The target is 5-carboxymethyl-2-hydroxymuconate isomerase from Psychrosphaera.

Target sequence: MPHCIIEHSENFNKNIDELISSVFTGAAASELFNENDIKTRTLSYANYQVGKTKSPFIHIAAKILSGRTDEQKAKLSGSILLQMKKLDLGDYILTIEVIDIHRESHAGN

Starting antibody Fv, numbered sequentially along each chain: VH: QVQLVQSGPEVKKPGTSMKISCKASGFDVKDYVIQWVRQARGQRLEWIGWIVFFPGWTNYAQKFQERVTITRDMSTSTAYMELSSLRSEDTAVYYCAAGSVDHLALEYWGQGTLVTVSS VL: DIQMTQSPSSLSASVGDRVTITCRASQSIFKHLNWYQQKPGRAPKLLIYAASKLQSGVPSRFSGSGSGTDFTLTISSLQPEDFATYYCQQDHSTPYTFGQGTKLEIK

Predicted starting complex, target first:
């Protein structure tokens, strides 16, 4: 059950639909999931700092059930990165991480 | 200066496999995604799949997922596309094409390889 | 899969004419739309990427516009070498599908 959470500086509030669609598409292109199971959402930050500046940023956390190999996880973040590189968003700091969800304690419907 | 050169035409019988090579020169292949596209006579272009040259990730159209394998050889800057269980409707010109990792539009195209499937 | 529909399927025009070709996607592809030119027996050639960005080496008489689902390729003053088939392609999500093509012929 992948959860893709897009944290971003508020200057990207006008780009939300494209951000959600691009991250969803990138996660789907990893070929690790049923597309219907991919959950994508954003969090906007008005108050933040990047080093000593207020440079625009996007940080993406792909939370997935544990048990994938390092190679599979790298394909996930790499596939998302390919989609993000196609966006014409100006200069900003982009980071992507893959986070394991503990499989044995995970619950849902 | 940038060039994609494909292997020559093939005539195949149904049920067999074919494998096309695509040799790249004049650019750093690790900055590119090699994509495969085919065109049957009188038909639109049909996307088959891609390979990110480094580190070798692939994605295939669902239609071809069970029959296609795309690979590459870093030392020769060559990509390969193999299609198995050939049918007459696989008769087409097959193209390799390259897009940079930054926008993926197909800037460079191979010359095309005609594959004819007939009994 | 995202389906791409071009209009018209063919058209006839004279040298010097302004030509407009349209492409419609079955769902939003934002600006992830490319245009290609293909002459008989030749591989396609990239003209426009990201809906409106002119590929290096392509004459400025070619332009692209649109976003979302509706896109346009314009040739401002048709030249003899522009008679070809034109294809749109979305590269928003795989499979990266193409339109059926628009054949541009000499009147």
């Amino acid at each position: 059950m992948p959860h893709c959470i897009i944290e971003h500086s508020e200057n990207f509030n006008k780009n939300i639909d494209e951000l959600i669609s691009s991250v969803f598409t990138g996660a789907a292109a990893s070929e690790l999931f049923n597309e219907n199971d991919i959950k994508t959402r954003t969090l906007s930050y008005a108050n933040y700092q990047v080093g000593k500046t207020k440079s625009p940023f996007i940080h993406i956390a792909a939370k997935i059930l544990s048990g994938r190999t390092d190679e599979q996880k790298a394909k996930l973040s790499g596939s998302i990165l390919l989609q993000m590189k196609k966006l014409d968003l100006g200069d900003y700091i982009l980071t992507i991480e893959v986070i394991d969800i503990h499989r044995e304690s995970h619950a849902g419907n | 200066q940038v060039q994609l050169v494909q292997s020559g035409p093939e005539v195949k019988k149904p049920g067999t496999s074919m494998k096309i090579s695509c040799k790249a020169s004049g650019f750093d292949v690790k900055d590119y995604v090699i994509q495969w596209v085919r065109q049957a006579r009188g038909q639109r272009l049909e996307w088959i799949g891609w390979i990110v040259f480094f580190p070798g990730w692939t994605n295939y159209a669902q239609k071809f997922q069970e029959r296609v394998t795309i690979t590459r050889d870093m030392s020769t800057s060559t990509a390969y596309m193999e299609l198995s269980s050939l049918r007459s409707e696989d008769t087409a010109v097959y193209y390799c094409a390259a897009g940079s990792v930054d926008h993926l539009a197909l800037e460079y195209w191979g010359q095309g390889t005609l594959v004819t499937v007939s009994s | 899969d995202i389906q791409m529909t071009q209009s018209p399927s063919s058209l006839s025009a004279s040298v010097g004419d302004r030509v407009t070709i349209t492409c419609r996607a079955s769902q939003s592809i934002f600006k992830h739309l490319n245009w290609y030119q293909q002459k008989p027996g030749r591989a396609p050639k990239l003209l426009i990427y990201a809906a409106s960005k002119l590929q290096s080496g392509v004459p400025s008489r070619f332009s692209g516009s649109g976003s979302g689902t509706d896109f346009t390729l314009t040739i401002s003053s048709l030249q003899p070498e522009d008679f070809a088939t034109y294809y749109c392609q979305q590269d928003h999500s795989t499979p990266y599908t193409f339109g059926q093509g628009t054949k541009l012929e000499i009147k």

All structures and binding outcomes here are computer predictions, not measurements.

What happens on mutating heavy-chain valine 52 to isoleucine? Predicted binding is greatly reduced, and the parent stays. Val52, in CDR-H2, only grazes the target's Leu82. The variant has no reliable modelled placement, so any lack of room for the extra carbon is a guess.

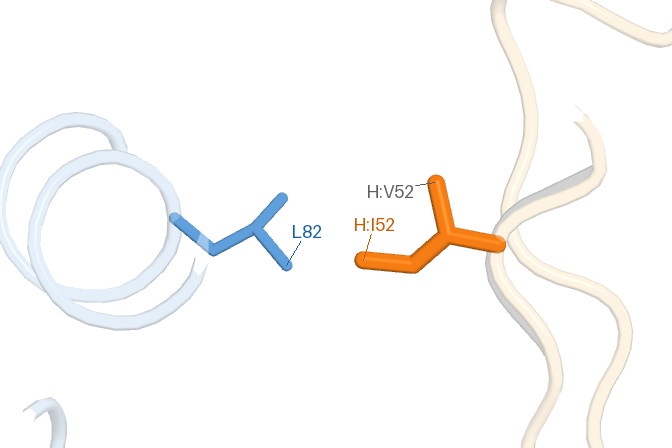
Heavy-chain valine 52 to isoleucine, overlaid on the parent's pose near Leu82, with the old side chain gray, the new one orange and target residues blue. Throughout, dashed lines are the polar contacts of just the one model drawn; only those that persist from model to model count as bonds in the text.

What about heavy-chain aspartate 31 to lysine? Predicted binding is improved, and this variant becomes the parent. Neither residue at this CDR-H1 position holds a lasting contact with the target, but heavy-chain Asp102 gains a salt bridge to the target's Lys85. The charge reversal may therefore act indirectly.

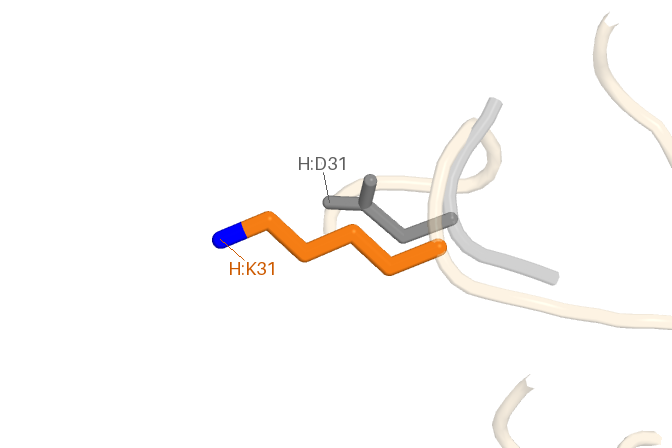
Heavy-chain aspartate 31 to lysine, with no target residue near enough to draw.

How does heavy-chain leucine 104 to glutamine fare? It is a much poorer predicted binder and is set aside. Leu104, in CDR-H3, rests against the target's Leu82 and Lys86. Glutamine puts a polar amide in place of that hydrophobic tip, but with no trustworthy pose its contacts are unknown.

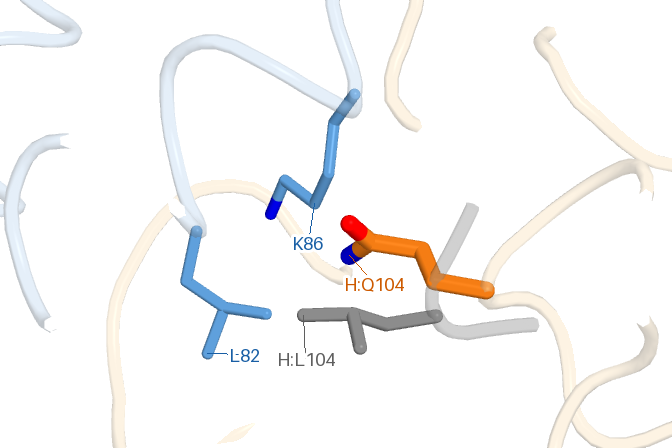
Heavy-chain leucine 104 to glutamine, overlaid on the parent's pose beside target Leu82 and Lys86.

What comes of combining heavy-chain asparagine 59 to lysine, light-chain histidine 32 to tyrosine and light-chain lysine 53 to asparagine? Predicted binding is far weaker, so the parent is kept. In the parent, Asn59 hydrogen-bonds to the target's Ala29 backbone, His32 hydrogen-bonds to its Glu18, and Lys53 forms a salt bridge with its Asp88. The variant cannot be placed with confidence, and no single mutation can be blamed.

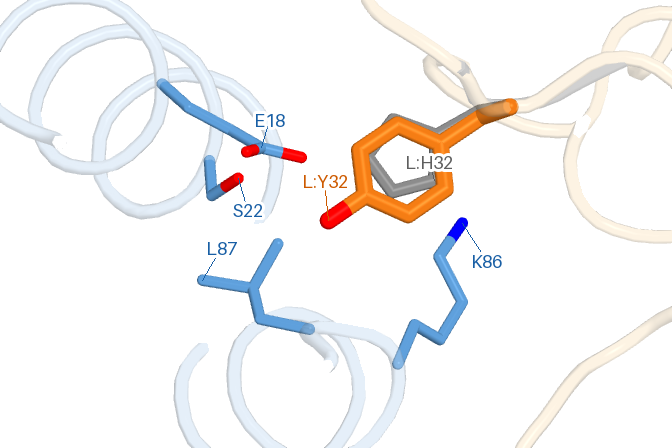
Light-chain histidine 32 to tyrosine, overlaid on the parent's pose with target Glu18, Ser22, Lys86 and Leu87.

What does light-chain histidine 92 to phenylalanine do? It is predicted to strengthen binding and is carried forward. His92, in CDR-L3, touches and hydrogen-bonds to the target's Ser21. Phe92 gives up that bond but lies against both Ser21 and Ser22, and its backbone hydrogen-bonds to the target's Gln83. Broader coverage of the helix by a nonpolar ring seems to outweigh the lost bond, even as light-chain Ser93 loses touch with the target's Thr25.

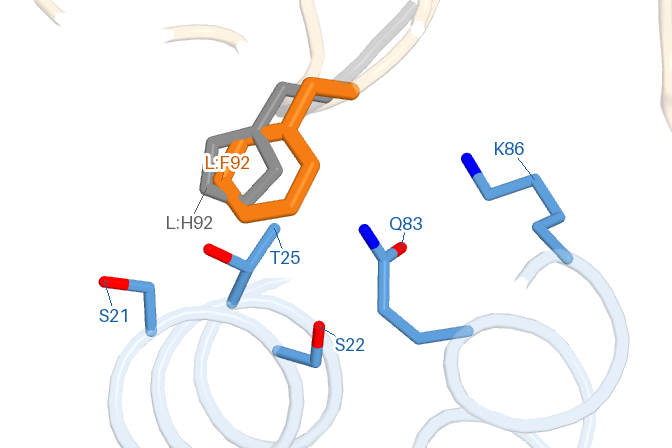
Light-chain histidine 92 to phenylalanine, with target Ser21, Ser22, Thr25, Gln83 and Lys86.

And heavy-chain asparagine 59 to isoleucine? Predicted binding is sharply reduced, leaving the parent in place. Isoleucine's side chain cannot make the hydrogen bond from this CDR-H2 position to the target's Ala29 backbone. No dependable pose emerges to show whether that is the cause.

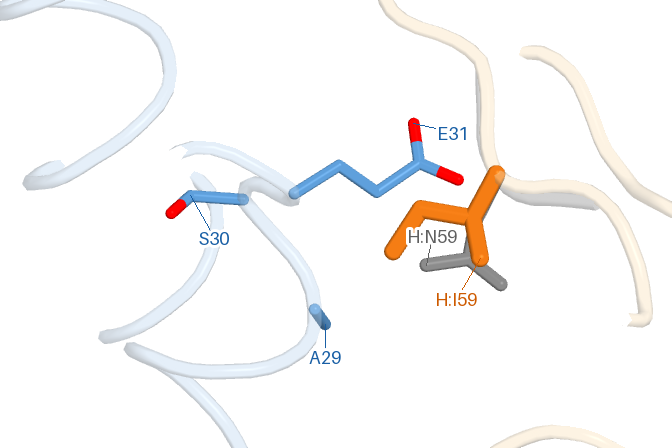
Heavy-chain asparagine 59 to isoleucine, overlaid on the parent's pose near target Ala29, Ser30 and Glu31.

What follows from light-chain phenylalanine 30 to leucine? The variant is a far poorer predicted binder and is dropped. Phe30, in CDR-L1, spans the target's Asp17, Glu18 and Ser21, whereas leucine reaches only Glu18. Light-chain Phe92 picks up the target's Thr25, but light-chain His32 loses its bond to Glu18, and heavy-chain Trp50 and Leu104 leave the target's Leu82. The flat ring may help seat the whole antibody.

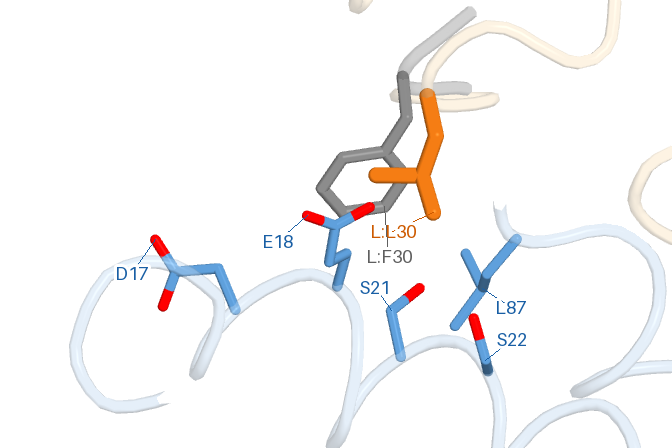
Light-chain phenylalanine 30 to leucine, with target Asp17, Glu18, Ser21, Ser22 and Leu87.

How about light-chain phenylalanine 30 to tyrosine? Predicted binding is much weaker, and Phe30 stays. Tyrosine adds only a hydroxyl to the ring that covers the target's Asp17, Glu18 and Ser21, yet no convincing pose results. Being aromatic is apparently not enough here.

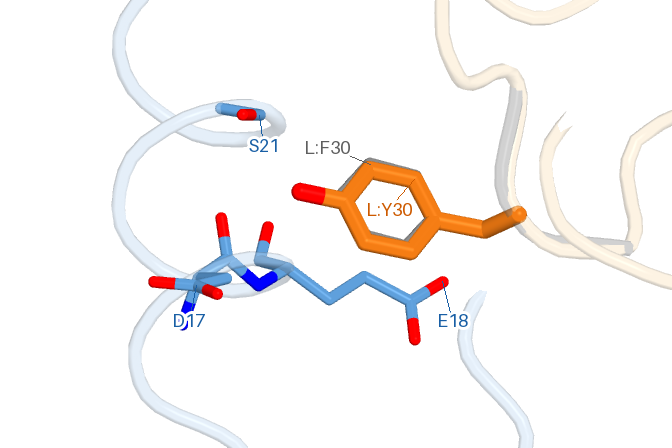
Light-chain phenylalanine 30 to tyrosine, overlaid on the parent's pose beside target Asp17, Glu18 and Ser21.

What is the effect of heavy-chain asparagine 59 to tyrosine? Predicted binding is essentially unchanged, and the parent is retained. Tyrosine trades the bond to the target's Ala29 backbone for contact with Ala29 and Lys75 and a hydrogen bond to Ser79. The light-chain Phe92 backbone also gains a bond to the target's Lys86. However, heavy-chain Asp102 and Leu104 let go of the target's Lys85 and Leu82, respectively, so gains and losses may cancel.

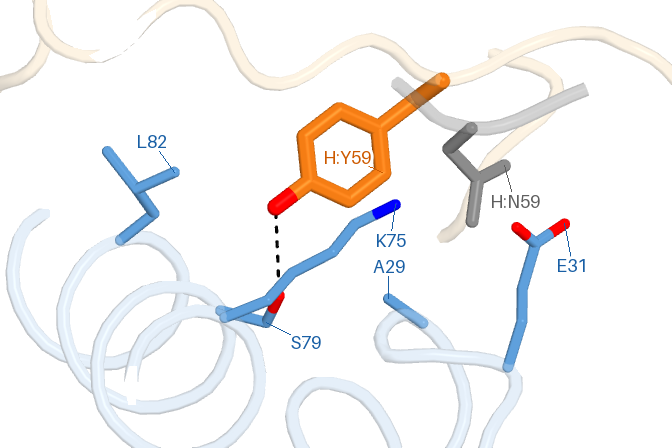
Heavy-chain asparagine 59 to tyrosine, with target Ala29, Glu31, Lys75, Ser79 and Leu82.

What if heavy-chain threonine 58 to glutamine and asparagine 59 to serine accompany light-chain aspartate 91 to tyrosine? The set is predicted to weaken binding and is not kept. Gln58 lacks the backbone hydrogen bond that Thr58 makes to the target's Lys75, and the short Ser59 loses Ala29 and only skims Glu31. Tyr91 preserves a backbone bond to the target's Lys86 and leans on it too, while light-chain His32 and Phe92 gain contacts with the target's Leu87 and Lys86. Heavy-chain Trp50 and Leu104 part from the target's Leu82, so the heavy-chain losses plausibly outweigh the light-chain gains.

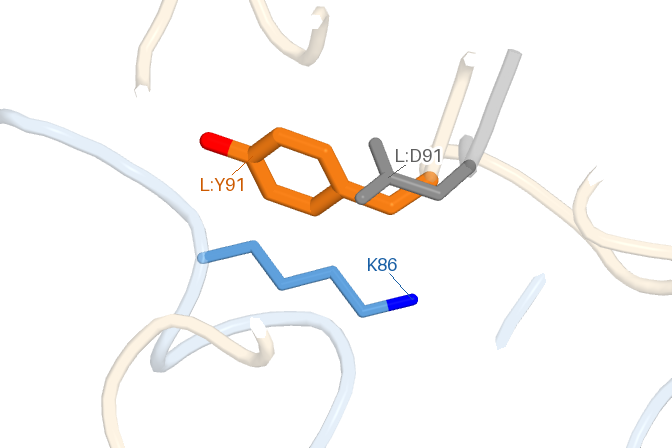
Light-chain aspartate 91 to tyrosine, beside target Lys86.

How do heavy-chain asparagine 59 to isoleucine, heavy-chain leucine 104 to glutamine and light-chain histidine 32 to threonine behave together? Predicted binding is stronger, and all three enter the parent. Ile59 replaces the hydrogen bond to the target's Ala29 with nonpolar contact. Gln104 keeps leucine's contacts with the target's Leu82 and Lys86 and adds a hydrogen bond to the Leu82 backbone. Thr32 gives up histidine's bond to the target's Glu18 and now just brushes Lys86.

Each heavy-chain mutation greatly reduces predicted binding when tried alone, so context matters. The smaller Thr32 might let the interface settle differently, but no variant isolates it.

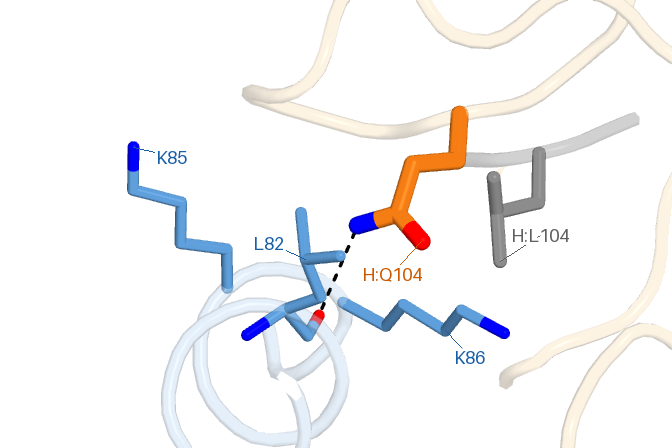
Heavy-chain leucine 104 to glutamine, with target Leu82, Lys85 and Lys86.

What results from heavy-chain glutamine 104 to threonine with light-chain phenylalanine 30 to tyrosine and phenylalanine 92 to tryptophan? This is a poorer predicted binder, so the parent stands. Thr104 still touches the target's Leu82 and Lys86, but hydrogen-bonds to Lys86 instead of the Leu82 backbone. Tyr30 misses the target's Asp17, and Trp92 exchanges Thr25 for Leu87. Heavy-chain Val101 also loses the target's Leu82, and light-chain Lys53 its salt bridge to Asp88. The interface appears to shift, though the mutations' shares cannot be separated.

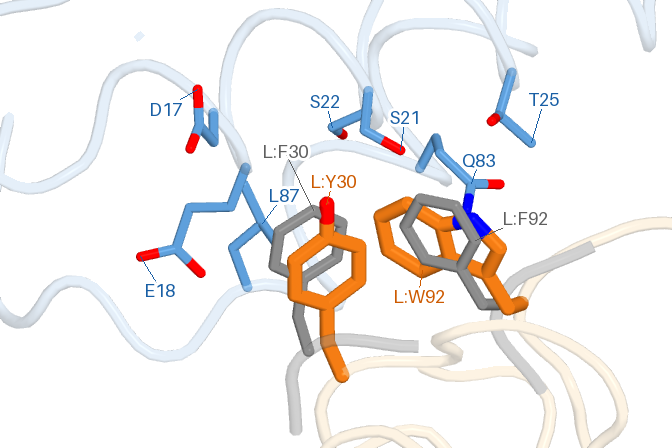
Light-chain phenylalanine 92 to tryptophan and phenylalanine 30 to tyrosine, with target Asp17, Glu18, Ser21, Ser22, Thr25, Gln83 and Leu87.

And heavy-chain glutamine 104 to phenylalanine? Predicted binding is reduced, and Gln104 remains. The ring still meets the target's Leu82 and Lys86 but cannot hydrogen-bond to the Leu82 backbone. Heavy-chain Trp57 and Ile59 newly reach the target's Leu82 and Glu31, apparently without making up for it. In this parent, the amide seems worth more than added bulk.

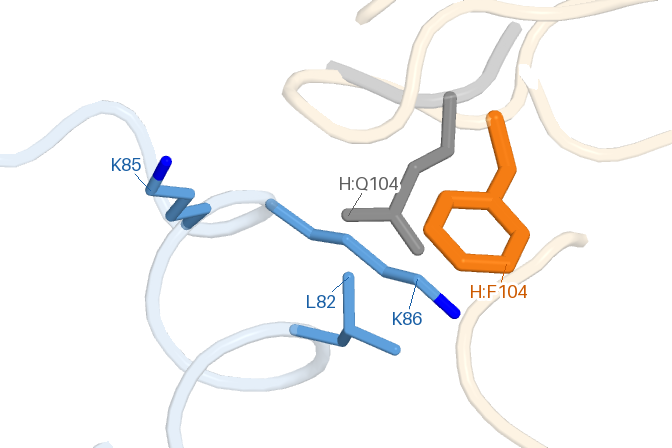
Heavy-chain glutamine 104 to phenylalanine, with target Leu82, Lys85 and Lys86.

What happens with light-chain phenylalanine 92 to threonine? It is predicted to weaken binding greatly and is discarded. Phe92 covers the target's Ser21, Ser22 and Thr25, with a backbone bond to Gln83. Threonine loses that bond and scarcely reaches Ser21, Thr25 and Gln83, suggesting that it is too small for this surface.

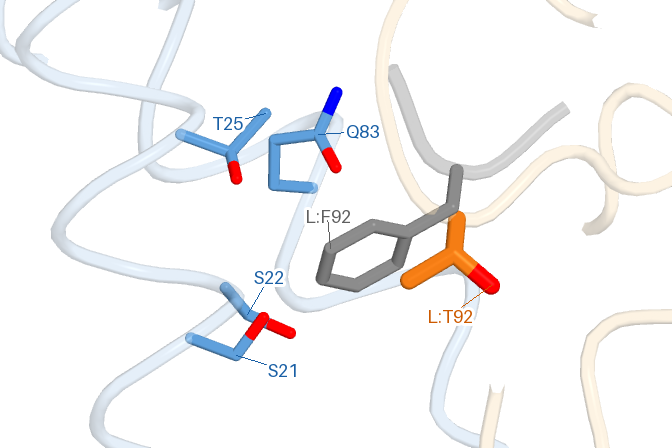
Light-chain phenylalanine 92 to threonine, with target Ser21, Ser22, Thr25 and Gln83.

What about heavy-chain isoleucine 59 to leucine and aspartate 102 to isoleucine, together with light-chain tyrosine 96 to glycine? Predicted binding is far weaker, and none is adopted. Leu59 contacts the target's Glu31 instead of Ala29. Ile102 touches the target's Lys85 but has no charge for a salt bridge, and Gly96 loses tyrosine's hydrogen bond to the target's Lys86. Losing polar partners for both lysines is a plausible cause, although the mutations come as a group.

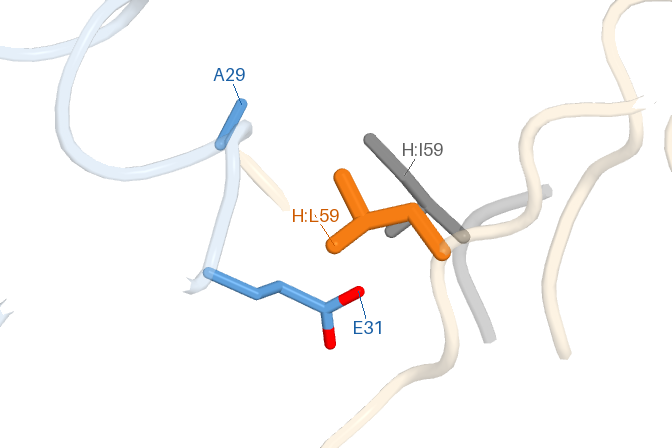
Heavy-chain isoleucine 59 to leucine, with target Ala29 and Glu31.

How does heavy-chain aspartate 102 to tryptophan compare? Predicted binding is weaker, and the parent is kept. At this CDR-H3 position, the indole lies against the target's Lys85 in place of a salt bridge. The lysine seems better served by an opposite charge than by a large ring.

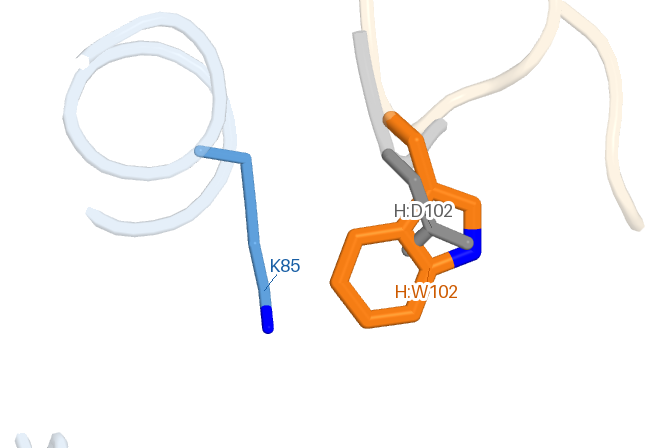
Heavy-chain aspartate 102 to tryptophan, beside target Lys85.

The best design carries heavy-chain Lys31, Ile59 and Gln104 with light-chain Thr32 and Phe92. It is a far better predicted binder than the starting antibody, and its interface is modelled with confidence.

Final sequence: VH: QVQLVQSGPEVKKPGTSMKISCKASGFDVKKYVIQWVRQARGQRLEWIGWIVFFPGWTIYAQKFQERVTITRDMSTSTAYMELSSLRSEDTAVYYCAAGSVDHQALEYWGQGTLVTVSS VL: DIQMTQSPSSLSASVGDRVTITCRASQSIFKTLNWYQQKPGRAPKLLIYAASKLQSGVPSRFSGSGSGTDFTLTISSLQPEDFATYYCQQDFSTPYTFGQGTKLEIK

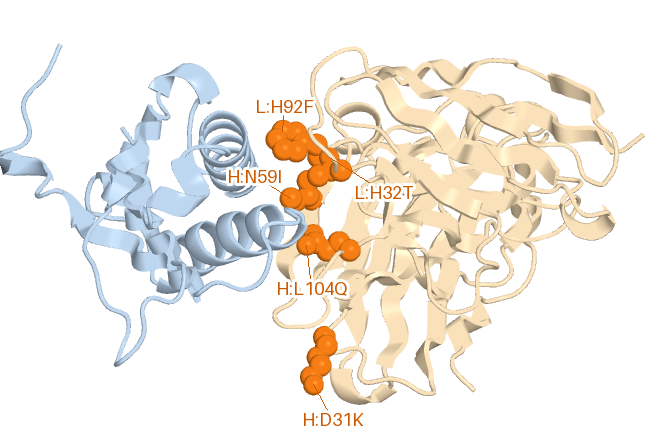
The final complex, with the target pale blue, the antibody pale orange and side chains that differ from the start as orange spheres.

What, then, does this target want from a binder? The predictions favor phenylalanine at light-chain positions 30 and 92, covering the target's helix from Asp17 to Thr25. They also favor polar partners around the target's Leu82 to Asp88: heavy-chain Gln104 for the Leu82 backbone, heavy-chain Asp102 for Lys85, light-chain Tyr96 and the Asp91 backbone for Lys86, and light-chain Lys53 for Asp88. The light-chain members of that group are never varied alone, so their individual worth is less certain.

Nonpolar contact comes from heavy-chain Ile59 on the target's Ala29, heavy-chain Val101 on Leu82, and heavy-chain Trp57 on Ala74, Lys75 and Gly78, the last two binder residues being untested. Lysine is preferred to aspartate at heavy-chain 31, despite making no steady contact.

The predictions argue against leucine or tyrosine at light-chain 30, threonine at light-chain 92, isoleucine at heavy-chain 52, and bulky hydrophobic replacements for heavy-chain Asp102 or Gln104. Heavy-chain Ile59 and Gln104 are favored only as a set with light-chain Thr32, so neither should be assumed to help on its own.